Engineer: The target is a peptidase from Zooshikella: MKTTLIASLVSVLACSHVLAGTDLSPAQAKQLEEQGIIKPLAVLQAQALKTKPGEIIRSELEQDNSRYEYEFTIIDAQKAYWELEVNAQTGAVTKMELDD

The starting antibody Fv, numbered sequentially along each chain, is: VH: EVQLVESGGGLVQPGGSLRLSCEASEITLRKYFMNWVRQAPGKGLEWVSIILQSDATYYADSVKGRFTISRDNSKNTMYLQMNSLRAEDTAVYYCARSERLPYFDFWGQGTLVTVSS VL: QSVLTQPPSVSAAPGQKVTISCSGSSSNIGVNEVSWYQQLPGTAPKLLIYDNNQRPSGIPDRFSGSKSGTSATLGITGLQTGDEADYYCGTQEEGTYYSVFGGGTKLTVL

Computed backbone of the complex, before any changes:
């Protein structure tokens, strides 16, 4: 698996390698939304569904330094699972992966 | 070491067709956003097309309707089918990988397409 | 015409510092992250900066980036003759998968 934690083994020069961003609770996400720091969840979900039609079965907000990313799990019409990341500040879909 | 190798460039007359290939080694193309970016001689970079992991495709207005991007996962190869070629399509064509938008983290060395009578 | 505006050229002596500007709009740089690419003569572009100010592994810290409003800046300190190249900024248009680039800046090290 090429997704090993190799970066964590070279930690001396990797000053910003925080393993996995910090998961934020729904209450924390709502507060950030009300403060205008991130876009409304419904808007971000719509962006994800525009890119990959289906049903969102999971929504998780993560913070990595000053970057906020929503991770959505979408099940499509073929019952395949897709993982999408949407930049919560811009609404741009930044990652997508078929999860077999 | 990861490599992207473009091929299929050459000299073609206006109105002709050409298919470019980008073969990858040590990565699986389907896992990434894959792009074509071109550079006319002595000019800057111009984005041409993207294919998403879902097979959705998008094109620059200048090539829409004439160019088709595709990917053959069994050969780990991306293609650009170029039809109705024009002199302004003359350029070096790069395939470029994006692990995460909006940046291109890996580029091939390019293949030259010349459209001339 | 490039969507993003860069000066056509910049120059400085070895050991000096140079900055390269990239001007866009509210629909691109204003809302999306900026990347920078180095293209040495006769070669393909190489990613130099991503997410406005982040360096890929292997890029020395004398290369830096920043973004403010609808503009971005690439900074290069300790100039070396090997830094002579074309430099391009890039980003994405809001609400699309379209990438846009600056016209490129030729750096000469005198």
């Amino acid at each position: 698996m090429k997704t090993t934690l190799i970066a964590s083994l070279v930690s001396v020069l990797a000053c910003s390698h925080v393993l996995a961003g910090t998961d934020l609770s729904p209450a924390q996400a709502k507060q950030l939304e009300e403060q205008g720091i991130i876009k409304p969840l419904a808007v971000l979900q719509a962006q994800a569904l525009k890119t990959k039609p289906g049903e969102i079965i999971r929504s998780e907000l993560e913070q990595d330094n000053s970057r906020y990313e929503y991770e959505f799990t979408i099940i499509d019409a073929q019952k395949a699972y897709w993982e999408l990341e949407v930049n919560a500040q811009t609404g741009a879909v930044t990652k997508m992966e078929l999860d077999d | 070491e990861v490599q992207l190798v473009e091929s299929g460039g050459g000299l073609v007359q206006p109105g002709g067709s050409l298919r470019l290939s980008c073969e990858a080694s040590e990565i699986t193309l389907r896992k990434y956003f894959m792009n074509w970016v071109r550079q006319a001689p002595g000019k800057g970079l111009e984005w041409v097309s993207i294919i998403l992991q879902s097979d959705a495709t998008y094109y620059a207005d200048s090539v829409k309707g004439r160019f088709t991007i595709s990917r053959d996962n069994s050969k780990n190869t991306m293609y650009l089918q170029m039809n109705s070629l024009r002199a302004e399509d003359t350029a070096v064509y790069y395939c470029a990988r994006s692990e995460r938008l909006p940046y291109f983290d890996f580029w091939g060395q390019g293949t030259l397409v010349t459209v001339s009578s | 015409q490039s969507v993003l505006t860069q000066p056509p050229s910049v120059s400085a002596a070895p050991g000096q510092k140079v900055t390269i500007s990239c001007s866009g709009s509210s629909s691109n740089i204003g809302v999306n992250e900026v990347s920078w690419y180095q293209q040495l003569p006769g070669t393909a572009p190489k990613l130099l900066i991503y997410d406005n100010n982040q360096r890929p592994s292997g890029i020395p810290d004398r290369f830096s980036g920043s973004k403010s409003g609808t503009s971005a800046t690439l900074g290069i300190t300790g100039l070396q003759t090997g830094d002579e190249a074309d430099y391009y900024c890039g980003t994405q248009e809001e609400g699309t998968y379209y990438s846009v680039f600056g016209g490129g800046t030729k750096l000469t090290v005198l």

Analyst: All structures and binding effects here are computed predictions, untested by experiment.

Engineer: Is the first step, VH S98N with VL E94G, neutral for binding?

Analyst: No, it is predicted to be beneficial, and both mutations enter the reference, the best design so far. VH position 98 has no steady contact either way, while VL Gly94 grazes target Thr90 where glutamate had no lasting partner. The pose shifts: VH Glu99 gains a salt bridge to target Lys95, and VH Phe33 and Leu101 settle against target Val93 and Thr94, respectively. VH Leu52 leaves target Met96, and VL Tyr97 loses its hydrogen bond to target Thr51. Neither mutation can be credited alone.

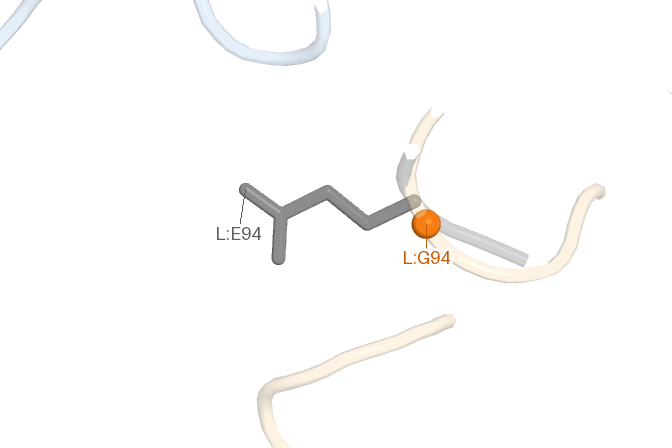
VL E94G, with the old binder overlaid on the new pose, old residue gray and new orange, and no target residue (otherwise blue) near enough to draw. In every panel, a dashed line is a polar contact in that particular model; a bond that most other predictions lack is treated as absent in the text.

Engineer: Does the antibody bind better with VH K31R?

Analyst: No, predicted binding is about the same, so the reference stays. Both long, positive side chains only brush target Met96. VL Tyr97 regains its hydrogen bond to target Thr51 without evident benefit.

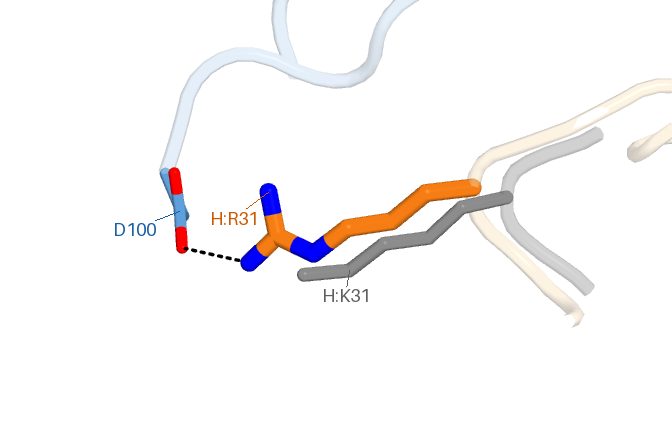
VH K31R with target Asp100.

Engineer: True or false: VH K31T with VL N32L changes binding very little.

Analyst: False; predicted binding deteriorates sharply, and no reliable pose emerges. VH Lys31 only skims target Met96, but VL Asn32 hydrogen-bonds to target Asn87, which a leucine side chain cannot do. That loss is a plausible cause, though it is not isolated.

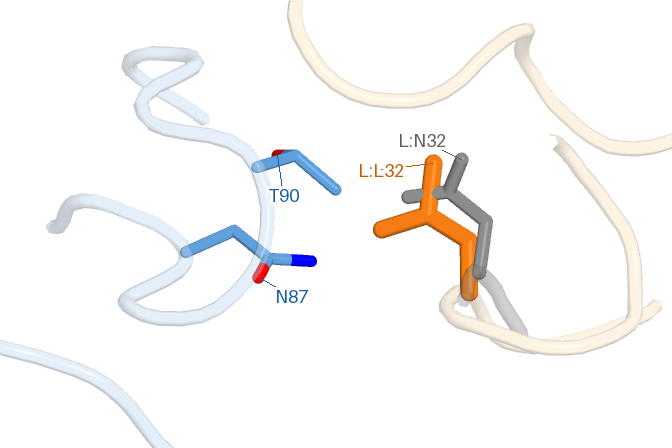
VL N32L, overlaid on the reference pose, with target Asn87 and Thr90.

Engineer: Identify the impact of VH E99Y with VL Y97E on binding strength.

Analyst: Predicted strength decreases. At VH position 99, the salt bridge to target Lys95 becomes a hydrogen bond. VL Tyr97 lies against target Val93 and bonds to its backbone, whereas glutamate finds no steady contact. Losing either the charge pairing or the ring could be responsible.

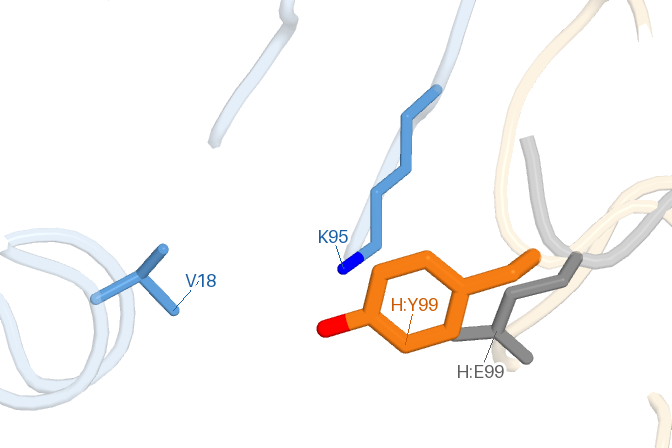
VH E99Y with target Val18 and Lys95.

Engineer: What would you expect VH A56N with VL N52L to do to binding?

Analyst: Probably strengthen it, by the predictions, so both join the reference. VH Asn56 lightly touches target Lys50 and Thr51, where alanine had no steady contact, and VL Leu52 gives up asparagine's faint contact with target Ser66. The VL Val31 backbone gains a hydrogen bond to target Asn87. The direct changes explain little, so the benefit may be indirect.

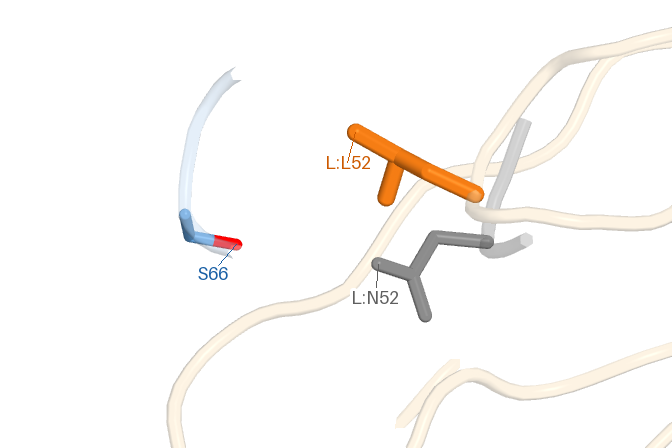
VL N52L with target Ser66.

Engineer: Is VH F33K with VH Q53L a neutral change?

Analyst: No, it is predicted to be highly detrimental, and the antibody cannot be placed with confidence. In the reference, VH Phe33 covers the target strand from Val93 to Met96, while VH Gln53 rests on target Trp82 and Met96 and hydrogen-bonds to the latter's backbone. Lysine lacks the flat ring and leucine the amide, so either may be costly.

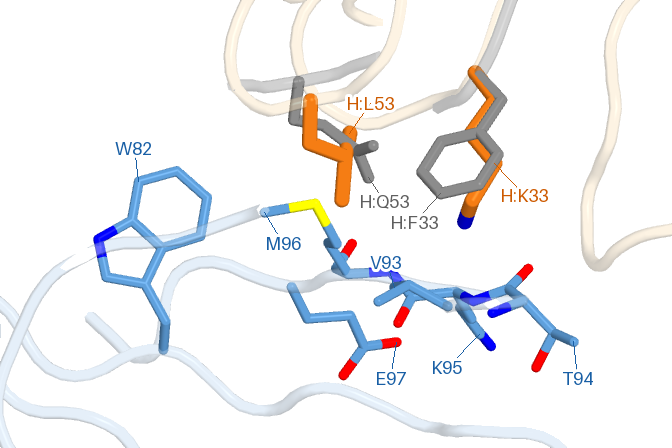
VH F33K and Q53L, overlaid on the reference pose, with target Trp82 and Val93 through Glu97.

Engineer: Does it bind better with VH F33Y and VL Y97I?

Analyst: No, modelled binding is far worse, with no dependable pose. Tyrosine adds a hydroxyl to the VH ring lying along target Val93 to Met96. Isoleucine cannot reproduce VL Tyr97's hydrogen bonds to target Thr51 and the Val93 backbone. This step cannot separate the two effects.

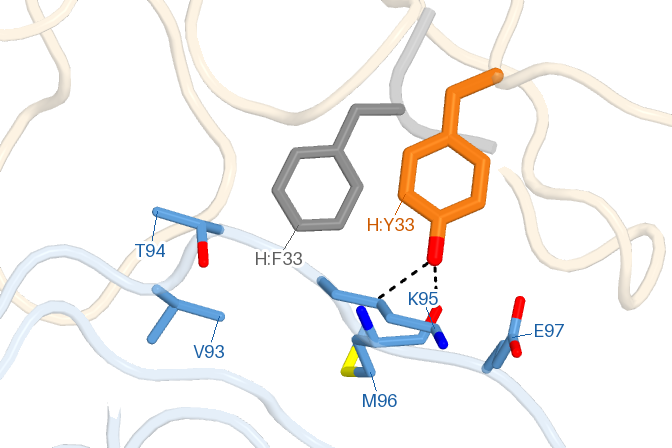
VH F33Y with target Val93 through Glu97.

Engineer: True or false: VL V31I with VL L52N makes little difference against the reference.

Analyst: False; computed binding deteriorates. VL Ile31 still sits against target Thr90 but loses valine's backbone hydrogen bond to target Asn87. VL position 52, reverted to asparagine, has no steady contact either way. VL Asn32 also loses target Asn87, and VL Tyr97 its bond to target Val93. VH Asn56 gains a bond to the target Thr51 backbone, and VH Arg100 trades packing on target Lys95 for Arg67, but these apparently fail to compensate.

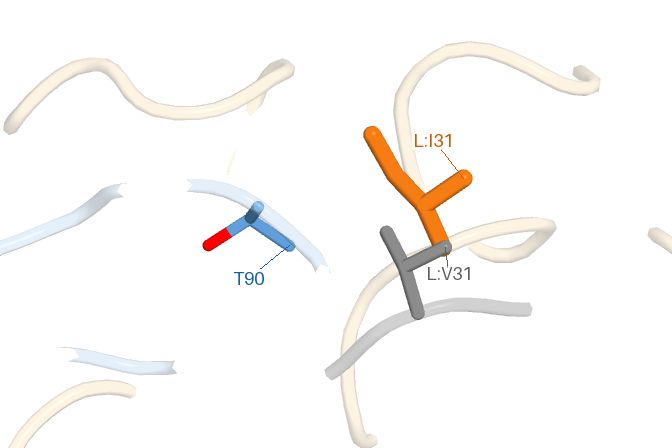
VL V31I with target Thr90.

Engineer: Identify the impact of VL G94R.

Analyst: Predicted binding strength falls steeply, and no trustworthy pose remains. VL Gly94 just reaches target Thr90. A long side chain may not fit there, or the loop may need a backbone shape that glycine adopts most easily.

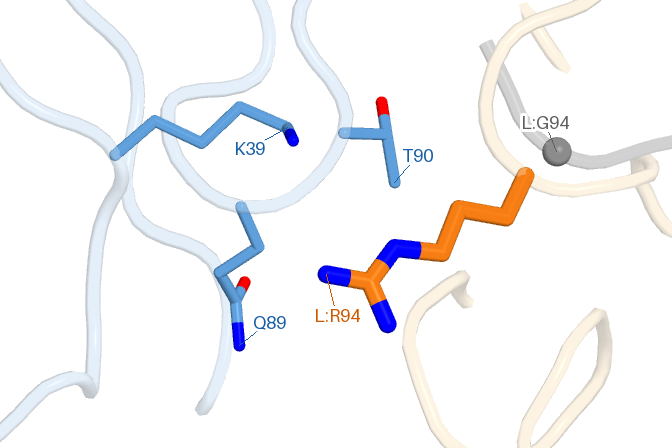
VL G94R with target Lys39, Gln89 and Thr90.

Engineer: What do you expect from VH L52S with VL G95A?

Analyst: Much weaker predicted binding. VH Ser52 loses leucine's light touch on target Thr51. VL Ala95 presses on target Thr90 and Ala92, which glycine only grazes. The pose shifts, VH Phe33 comes off target Val93 and Thr94, and VL Val31 loses its bond to target Asn87. The added methyl may act as a wedge, though the serine could contribute.

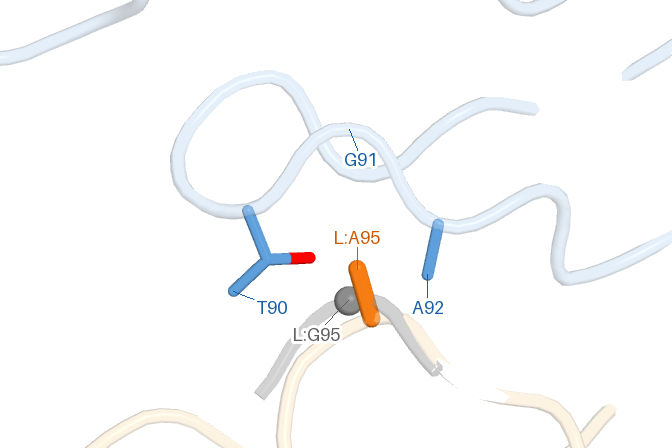
VL G95A with target Thr90, Gly91 and Ala92.

Engineer: Is VL G94Y neutral for binding?

Analyst: No, it is modelled as strongly detrimental. Tyrosine makes fuller contact with target Thr90 than glycine does, but VL Val31 and Asn32 both lose their hydrogen bonds to target Asn87, and VH Arg100 stops resting on target Lys95. Taken with the arginine result, this suggests that bulk here disturbs more valuable contacts.

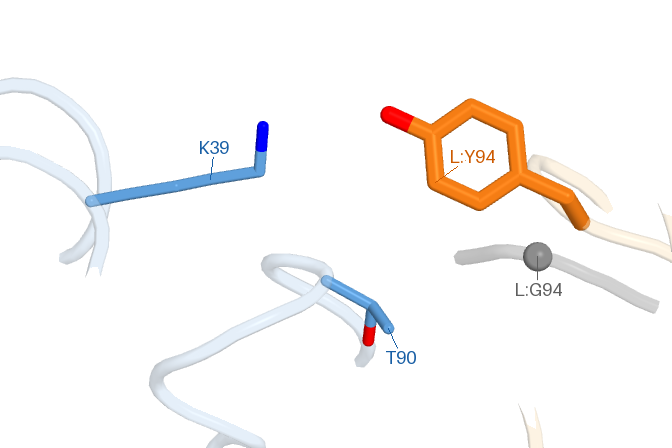
VL G94Y with target Lys39 and Thr90.

Engineer: Does the antibody bind better with VL G95L?

Analyst: No, far worse in the prediction. Where glycine skims the target loop, leucine leans on its Gly91 and Ala92, and the pose moves. VH Phe33 loses target Val93, VH Arg100 swaps target Lys95 for Arg67, and VL Val31 loses its bond to target Asn87. This single mutation supports the idea that the site has little spare room.

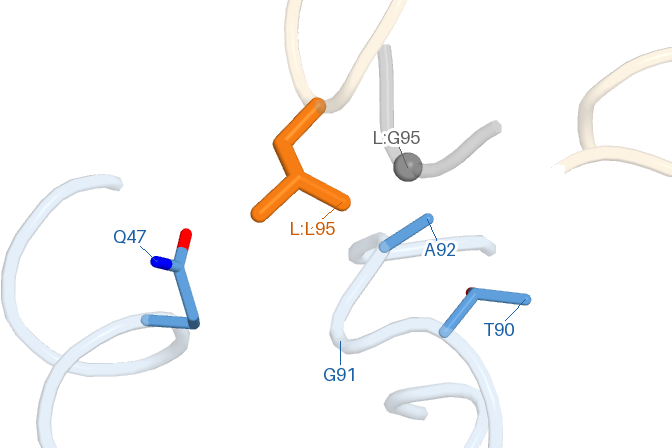
VL G95L with target Gln47, Thr90, Gly91 and Ala92.

Engineer: True or false: VH L101Q changes binding very little.

Analyst: False; predicted binding deteriorates. Glutamine keeps both the packing and the backbone-to-backbone hydrogen bond with target Thr94, so the local contacts do not explain it. Elsewhere, VL Tyr97 loses its bond to the target Val93 backbone, which may contribute.

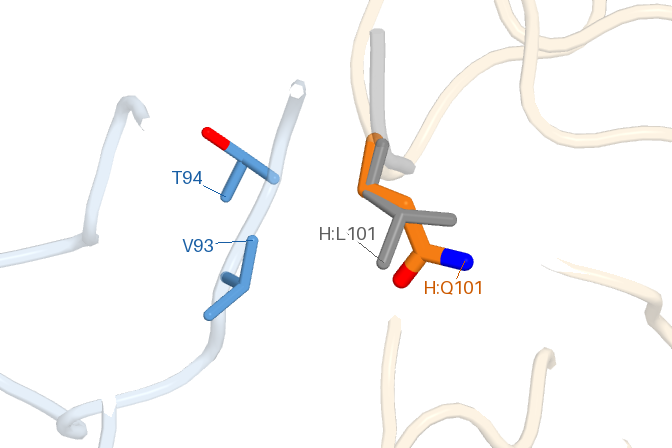
VH L101Q with target Val93 and Thr94.

Engineer: Identify the impact of VL Y97W.

Analyst: Computed binding strength decreases. Tryptophan lies against target Thr51 and Val93 but makes neither of tyrosine's hydrogen bonds to them. VH Phe33 also loses target Val93, and VH Glu99 its salt bridge to target Lys95. An aromatic surface alone seems insufficient here.

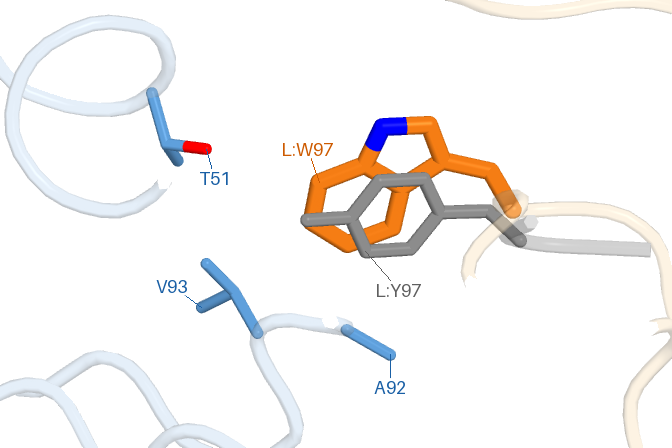
VL Y97W with target Thr51, Ala92 and Val93.

Engineer: What would VH S54A with VL Y97K do to binding, if anything?

Analyst: The pair is expected to weaken it. VH Ser54 nestles against target Met96, whereas alanine only brushes Met96 and target Lys52. VL Lys97 loses both of tyrosine's hydrogen bonds and hardly reaches target Val93. Both VL bonds to target Asn87 disappear, as does VH Arg100's packing on target Lys95, although VH Asn56 gains a bond to the target Thr51 backbone. This fits a preference for tyrosine, without clearing the alanine.

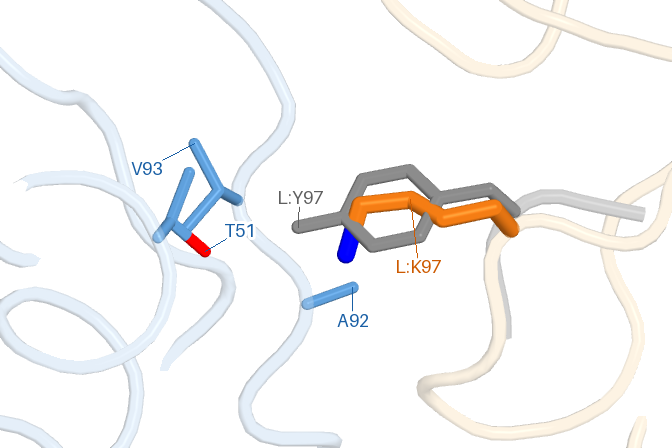
VL Y97K with target Thr51, Ala92 and Val93.

Engineer: Is VH Q53D with VH L101Y a neutral change?

Analyst: No, it is predicted to be severely detrimental, leaving the pose uncertain. Aspartate is shorter than glutamine and charged, perhaps a poor match for target Trp82 and Met96. Tyrosine may crowd the place where VH Leu101 pairs its backbone with target Thr94. Either could account for the loss.

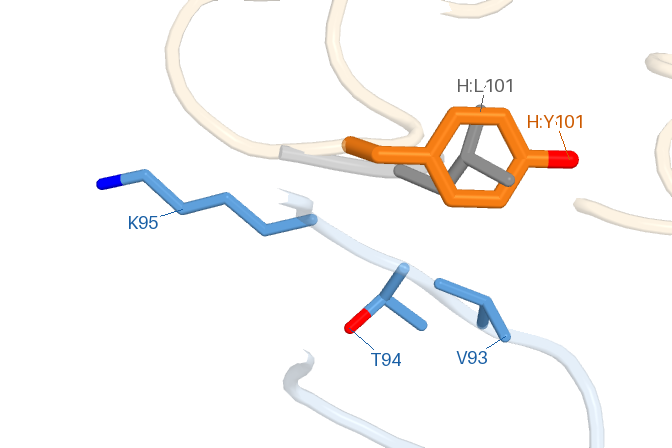
VH L101Y, overlaid on the reference pose, with target Val93, Thr94 and Lys95.

Engineer: Does it bind better with VH L52F?

Analyst: Yes, predicted binding is better, and this becomes the reference. The larger ring rests on target Thr51, which leucine scarcely reaches, plausibly filling a gap. VL Glu33 gains a salt bridge to target Arg67, and VL Tyr97 adds contact with target Ala92. These gains apparently outweigh VH Phe33 losing target Val93 and Met96, and VH Glu99 losing its salt bridge to target Lys95.

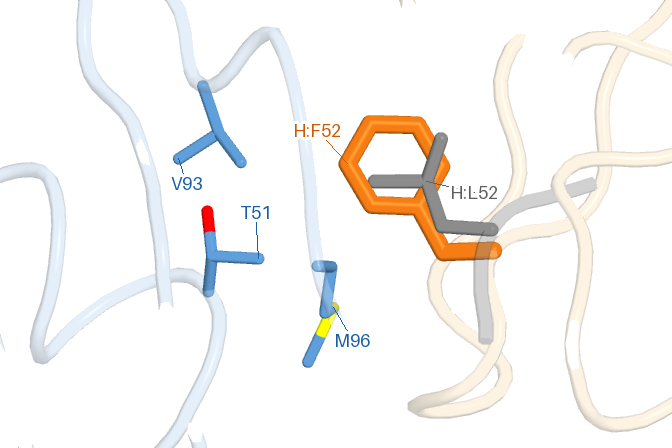
VH L52F with target Thr51, Val93 and Met96.

Engineer: Which design is best overall?

Analyst: The one carrying VH L52F, A56N and S98N with VL N52L and E94G. It has a confidently modelled interface and is predicted to bind far better than the start. Its sequence is: VH: EVQLVESGGGLVQPGGSLRLSCEASEITLRKYFMNWVRQAPGKGLEWVSIIFQSDNTYYADSVKGRFTISRDNSKNTMYLQMNSLRAEDTAVYYCARNERLPYFDFWGQGTLVTVSS VL: QSVLTQPPSVSAAPGQKVTISCSGSSSNIGVNEVSWYQQLPGTAPKLLIYDLNQRPSGIPDRFSGSKSGTSATLGITGLQTGDEADYYCGTQEGGTYYSVFGGGTKLTVL

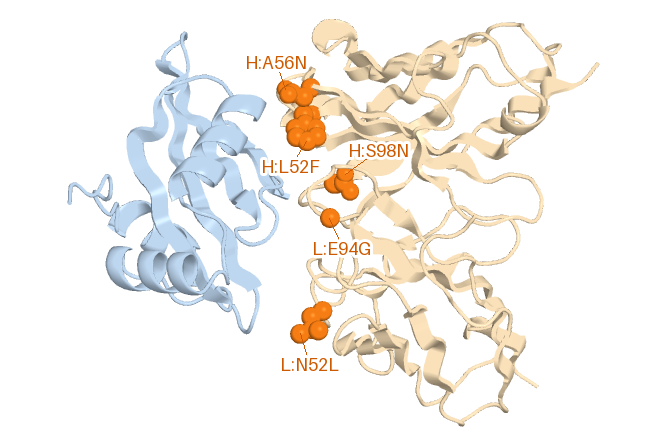
The whole final complex, with the target pale blue, the antibody pale orange and side chains that differ from the start as orange spheres.

Engineer: What does this target want from a binder?

Analyst: The predictions favor a close fit along target Val93 to Met96. VH Phe33 lays a nonpolar ring on target Thr94 and Lys95, and VH Leu101 pairs backbones with that threonine, faring better than glutamine. VH Gln53 and Ser54 meet target Met96 with uncharged polar side chains. At target Thr51, VH position 52 does better with phenylalanine than leucine. VL position 97 favors tyrosine, which both covers target Val93 and hydrogen-bonds to its backbone.

Around that core, the favored design keeps hydrogen bonds from VL Asn32 and the VL Val31 backbone to target Asn87. It also matches charges, VH Arg100 with target Glu69 and Glu85, and VL Glu33 with target Arg67.

The predictions argue against enlarging VL Gly94 or Gly95, where extra contact with the target's Thr90 to Ala92 loop comes with losses elsewhere, and against replacing VL Tyr97. They also suggest leaving VH Phe33, VH Gln53 and VL Asn32 alone, though that evidence comes only from paired mutations.